Interviewer: How does a binder cover a helical surface where greasy side chains lie between charged ones, without burying a charge unpaired? That is the problem posed by the Metanogen output domain-containing protein from the Asgard group.

The target sequence is: MGRDKRRLGQLKFIASMFQMVMKELDNVMGPESIRTIFRLIGERQGEAIEKRMKDKFNVDNWTPEILADKLIQDVFNPALGEGQAEIKVSDDEMIISLGVCPFQRAGIDTSDKFYCTYTEGLIETVAQKALGNVSFKSDELISEGKSCCTFDLKLT

The starting design, a 90-residue minibinder, is: SNRARRRSRRRAKRLLRRMKREKKEYVAQFERDEAADGGNDQALIRLHNKVLKAANHMKAVVRVLINAGSRKELVRKTIELLEAFWDAIQ

In silico complex, binder last:
Amino acid sequence: MGRDKRRLGQLKFIASMFQMVMKELDNVMGPESIRTIFRLIGERQGEAIEKRMKDKFNVDNWTPEILADKLIQDVFNPALGEGQAEIKVSDDEMIISLGVCPFQRAGIDTSDKFYCTYTEGLIETVAQKALGNVSFKSDELISEGKSCCTFDLKLT
Amino acid sequence: SNRARRRSRRRAKRLLRRMKREKKEYVAQFERDEAADGGNDQALIRLHNKVLKAANHMKAVVRVLINAGSRKELVRKTIELLEAFWDAIQ
Repeated sequence: MGRDKRRLGQLKFIASMFQMVMKELDNVMGPESIRTIFRLIGERQGEAIEKRMKDKFNVDNWTPEILADKLIQDVFNPALGEGQAEIKVSDDEMIISLGVCPFQRAGIDTSDKFYCTYTEGLIETVAQKALGNVSFKSDELISEGKSCCTFDLKLT
Repeated sequence: SNRARRRSRRRAKRLLRRMKREKKEYVAQFERDEAADGGNDQALIRLHNKVLKAANHMKAVVRVLINAGSRKELVRKTIELLEAFWDAIQ
């Protein structure tokens, strides 16, 4: 039996487990509670990521350029695969584009869009911890049929 | 209401039984595949272990749904278990 077919079967099993539980949580708690839970998980991860990277790379003061470089190297490439993240930095803006949805790659139906608050919370929190006062917007989402997830950070 | 709570608890118990059954079937299939393929693909073995750990966390969420005494307890434990699930599959 081929390795790729076996791997797909393993991922399908765990995605099925996850989706059954999410449906039950939705039935019990409602969709706004699930969005809040994933937002909180994302925020906690973003905070932990900023702290870990600051220590790992001996960063005294973040700049948008250093943050972008380390996010791709230490977060997005490992999680999504090489070349799936692009970050464009300008004087007052940082645009993060992700070519892969980790939930969809895991086989999870994202039509409910509850899970996107995880990614939004992660990115917004890591940026706020690293750079201070930033304004965050989600511009495009793969879950809404776009080719990439695009997040716009206004600096200061 | 007590009636809505009992219905929700029964539904969660049925879900937990289904999840236990499906996990058992998954493990049996993995063992058959390993026997057929010689059991040497460490990437598949590592993923198998991650998947089992993640599945256990998902069953634990359902147990919290059955047993939690308050909404606050339910939310807190669910957050912890979903974090553990996500960490397991990384």

Designer: The structures and binding effects here are all computed predictions that only experiments could confirm.

Interviewer: What do the binder mutations S8L and L82I do in the first trial?

Designer: The pair ranks higher and becomes the running best. In helix 1, leucine rests against target V28, which serine only grazed. In helix 3, I82 keeps target F38 and I41 and trades M22 for F18. Better hydrophobic fit is plausible, though neither mutation can be credited alone.

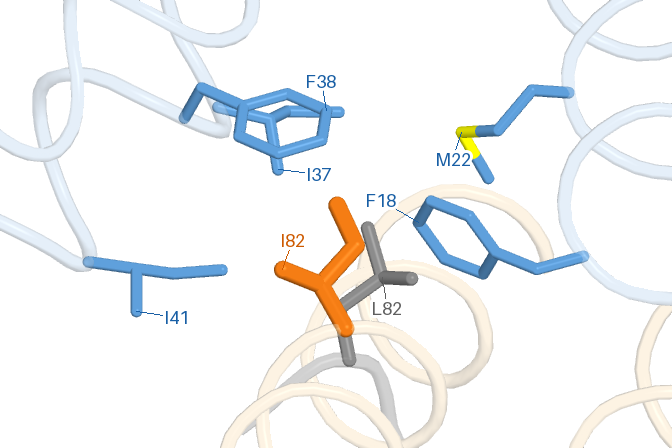
L82I is shown near target F18, F38 and I41, with the old side chain gray, the new one orange and target residues blue. Here and below, any dashes link polar atoms that lie close in one sampled model; the text goes by what most predictions agree on, which may be fewer bonds.

Interviewer: And V75L with W86F, both in helix 3?

Designer: Predicted binding is essentially unchanged, so neither is kept. L75 reaches target M29 as well as I37. Phenylalanine cannot make tryptophan's hydrogen bond to target Y118 and leaves P102, but meets F18 and F38, which may compensate.

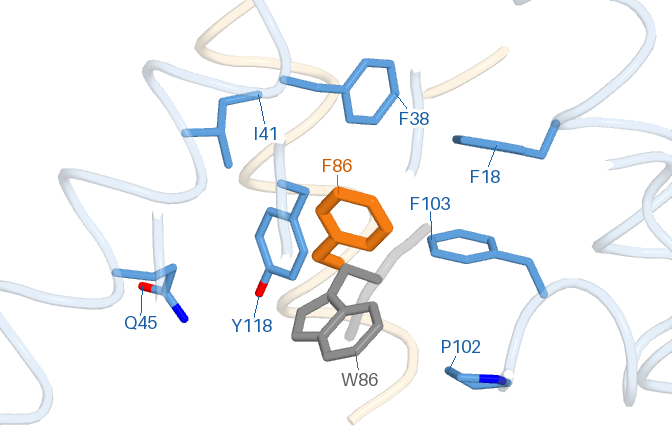
W86F is shown among target F18, F38, F103 and Y118.

Interviewer: What about V75E with F85L?

Designer: That ranks about level with the running best, which stays. E75 shifts from target I37 to M29. The smaller L85 gives up target A15 and I108 but holds I14 and F18, perhaps the more important part of that patch.

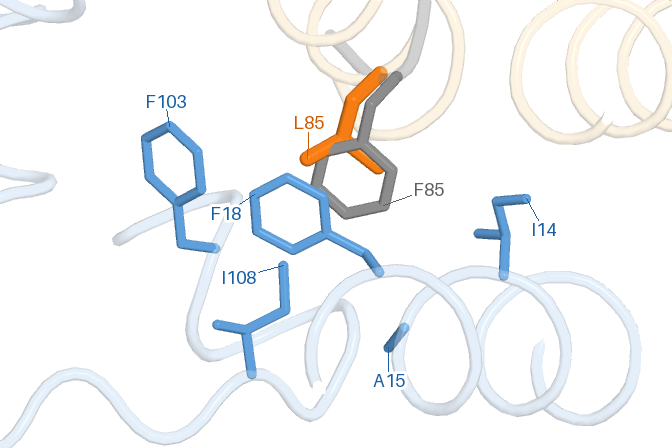
F85L is shown with target I14, A15, F18 and I108.

Interviewer: Suppose L44F comes with F85D?

Designer: Predicted affinity falls, and both are dropped. In helix 2, F44 touches target R3, R6 and R7 just as leucine did. D85 has no stable target contact, so I suspect the cost comes from putting a short, charged side chain in a greasy patch.

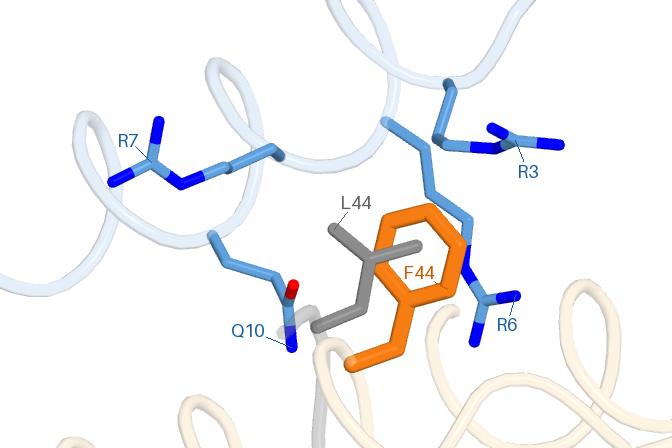
L44F is shown beside target R3, R6, R7 and Q10.

Interviewer: How do R18E and W86I fare?

Designer: They score about the same as the running best and are set aside. Binder position 18 lies against target M20 with either charge. I86 still touches target Y118, without the hydrogen bond or the P102 and F103 contacts, suggesting the large ring is dispensable.

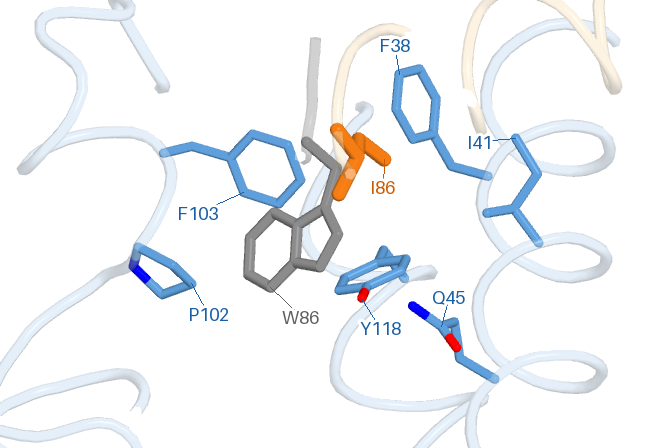
W86I is shown near target P102, F103 and Y118.

Interviewer: What happens with R18K, L65I and F85L together?

Designer: Predicted binding holds steady, and the running best stands. These conservative swaps leave K18 on target M20 and I65 on target V28. L85 again keeps target I14 and F18.

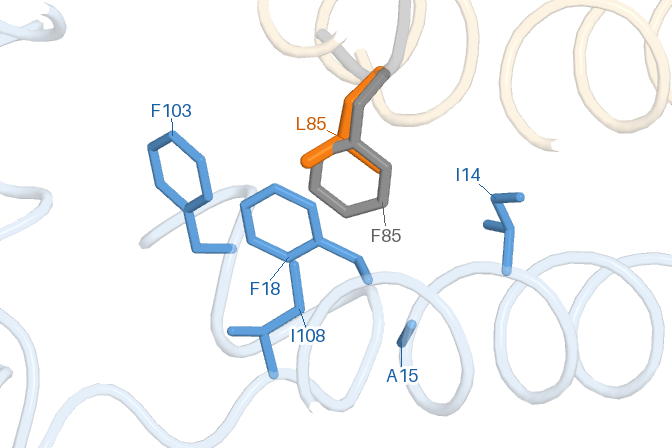
F85L is drawn against target I14, F18, F103 and I108.

Interviewer: And K23Y, M58I and I79Y, one in each helix?

Designer: The ranking is about the same, so none carries forward. Y23 settles against target F13, and Y79 adds target I37 and a hydrogen bond to R44, while I58 loses target I14. The effects may cancel, or each may be small.

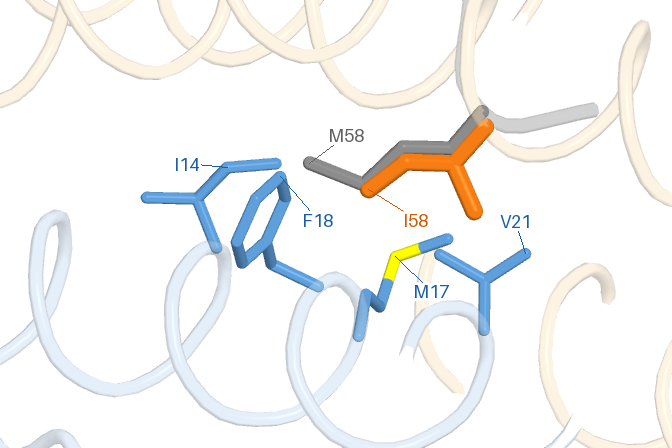
M58I is shown with target I14, M17, F18 and V21.

Interviewer: What comes of R11K, M19A and I79V?

Designer: Predicted affinity rises, and all three join the running best. K11 preserves the salt bridge to target E24, and V79 still meets target I41. A19 largely gives up methionine's contacts with target M17 and V21, which binder E22 and L15 pick up. Smaller side chains might let the helices settle better, but the contacts offer no clear explanation.

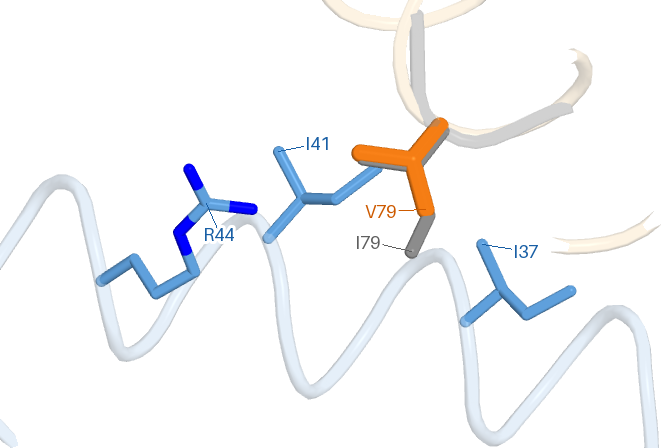
I79V is shown beside target I37, I41 and R44.

Interviewer: How about K23L, D37L and V51Y?

Designer: That variant scores far below the running best and is discarded. L23 touches target M17, but L37 loses aspartate's salt bridge to target R6 and its hydrogen bond to the M1 backbone. In helix 2, Y51 leaves target F13 and adds Q10 and L11. Lost polar pairing and crowding by the ring could both contribute.

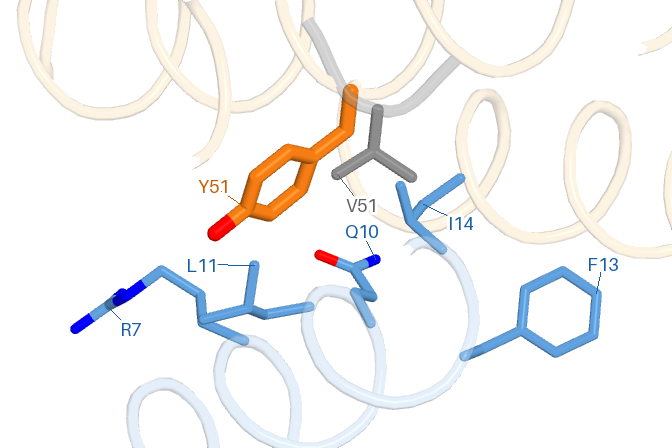
V51Y is shown among target Q10, L11, F13 and I14.

Interviewer: Along helix 3, what do L81Y, F85L and I89L do?

Designer: Predicted binding is greatly reduced, so none is kept. Y81 hydrogen-bonds to the backbone of target F18 and trades M22 for V21. L89 only brushes the target, whereas isoleucine nestled against its L11, P102, F103 and A106. F85L sheds contacts too, but was tolerated earlier, which points to the other mutations or the combination.

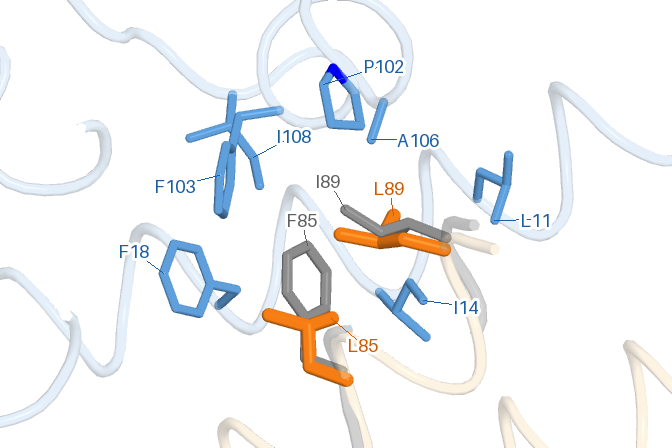
I89L and F85L are shown with target L11, I14, F18, F103 and A106.

Interviewer: And E22L with Y26T, in helix 1?

Designer: It ranks far lower, leaving the running best in place. L22 retains target F13 and M17, while T26 keeps F13 but loses the hydrogen bond to target Q10. Binder E34 and D37 also lose their bonds to target R6 and M1, respectively, so the disturbance may spread along the helix.

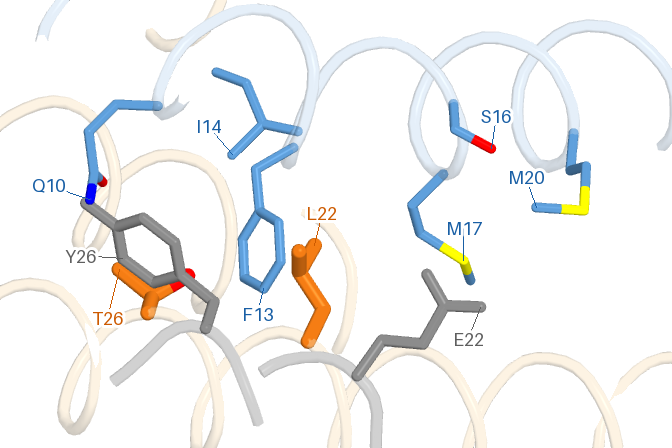
E22L and Y26T are shown near target Q10, F13 and M17.

Interviewer: What if Y26Q is paired with R18V?

Designer: Predicted affinity is about unchanged, and neither is adopted. V18 scarcely reaches target M20. Q26 also keeps target F13 and loses Q10, so that missing hydrogen bond alone is unlikely to explain the previous trial.

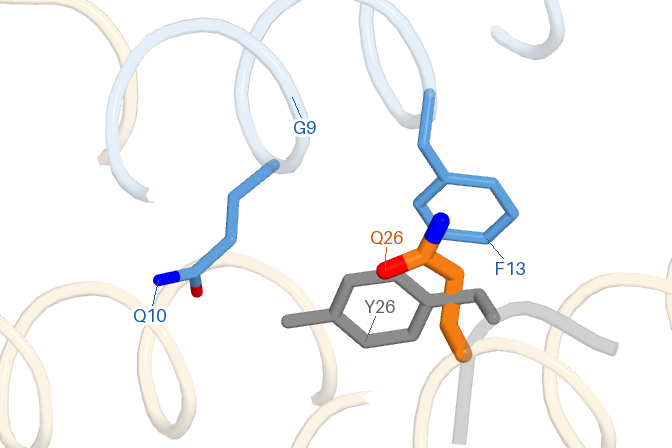
Y26Q is shown beside target G9, Q10 and F13.

Interviewer: Where do D37F and L74A land?

Designer: Below the running best, so both are dropped. F37 cannot reproduce aspartate's polar bonds to target R6 and M1. In helix 3, A74 keeps target M29 but falls short of L25. Both trials that remove binder D37 rank lower, suggesting its charge matters, although neither isolates it.

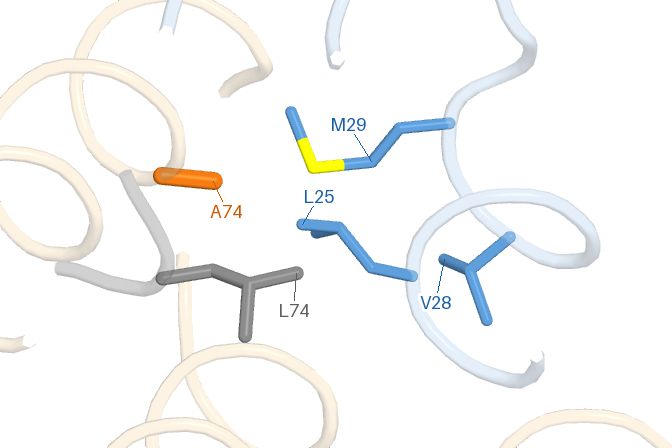
L74A is shown with target L25, V28 and M29.

Interviewer: What about F85R and A88I?

Designer: Predicted affinity falls sharply, and the running best stays. I88 gains target I14. R85 reaches target I14 and F18 but loses A15, F103 and I108. Leucine was tolerated with those same partners, so burying a charge is a likely cost, though the added bulk at binder position 88 may contribute.

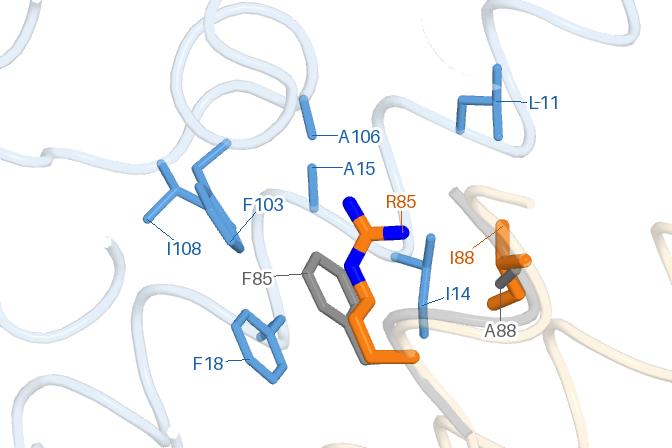
F85R and A88I are shown among target L11, I14, F18 and I108.

Interviewer: How does the trial of M58S, V79Y and Q90Y turn out?

Designer: It ranks lower and is not kept. Y79 again hydrogen-bonds to target R44, and the terminal Y90 adds target P102. But S58 retains only target M17, losing I14, F18 and V21. Since isoleucine there was tolerated alongside Y79, the small polar serine is my main suspect.

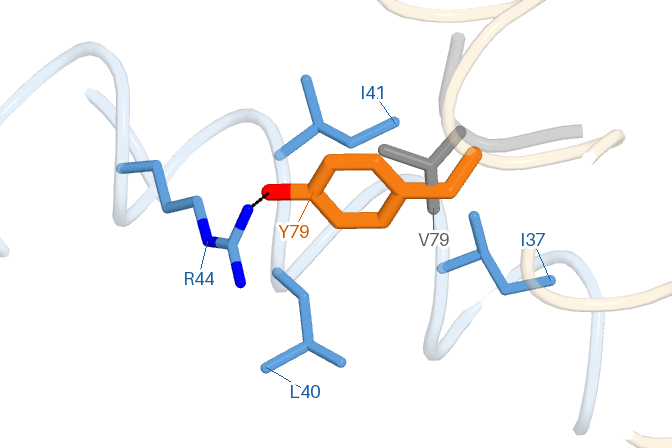
V79Y is shown near target I37, I41 and R44.

Interviewer: And L81M with W86I?

Designer: Predicted binding is improved, making this the running best. Flexible M81 keeps target F18 and exchanges M22 for V21. I86 touches target F103 and Y118 without tryptophan's hydrogen bond. W86I made little difference when paired with R18E, which hints at a role for methionine, but the backgrounds differ.

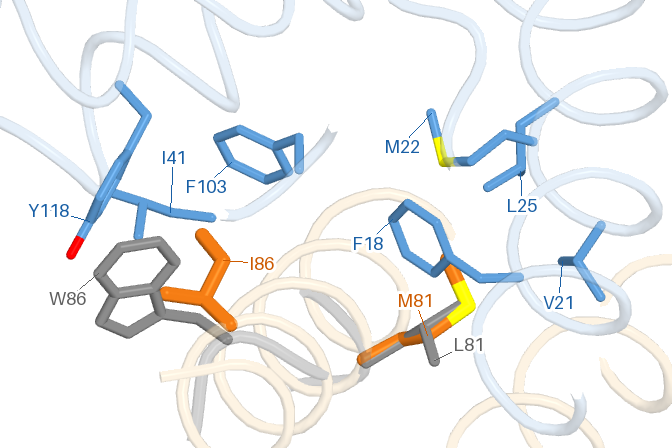
W86I and L81M are shown with target F18, V21, F103 and Y118.

Interviewer: Which design ranks highest overall?

Designer: The one carrying S8L, R11K, M19A, I79V, L81M, L82I and W86I. It scores far above the start, and its interface is predicted with confidence.

Its sequence is: SNRARRRLRRKAKRLLRRAKREKKEYVAQFERDEAADGGNDQALIRLHNKVLKAANHMKAVVRVLINAGSRKELVRKTVEMIEAFIDAIQ

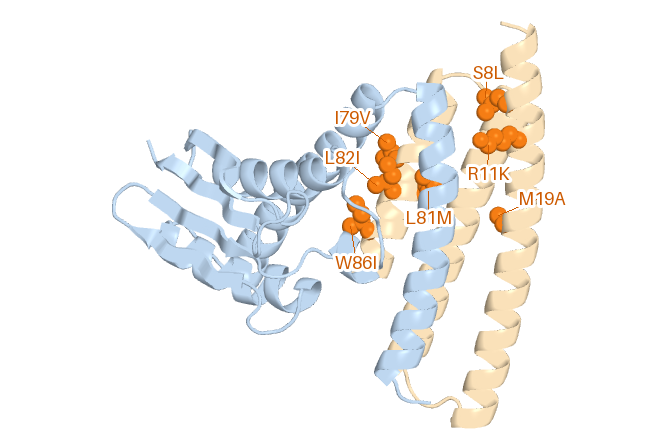
The whole final complex is shown with the target pale blue, the binder pale orange and side chains that differ from the start as orange spheres.

Interviewer: So what does this target want from a binder?

Designer: The predictions favor a hydrophobic center, with binder M58, M81, I82 and F85 surrounding target F18, and I86 and I89 against target F103. Binder position 85 can take leucine, and 86 needs no aromatic ring. Further along, binder L8 and L74 cover target V28, L25 and M29, while small side chains suffice at binder positions 19 and 79.

At the edges they favor complementary charges: binder D33, E34 and D37 for target R6, D41 for target R3, K11 for target E24, and E83 for target R44.

The cautions are inferred from grouped mutations. In the binder, they argue against a charge at 85, a greasy replacement for D37, and much smaller side chains at 58 or 74. Tyrosine at 51 or 81, leucine at 89, and E22L with Y26T are also suspect. An added hydrogen bond is no assurance of better predicted binding when hydrophobic fit is lost elsewhere.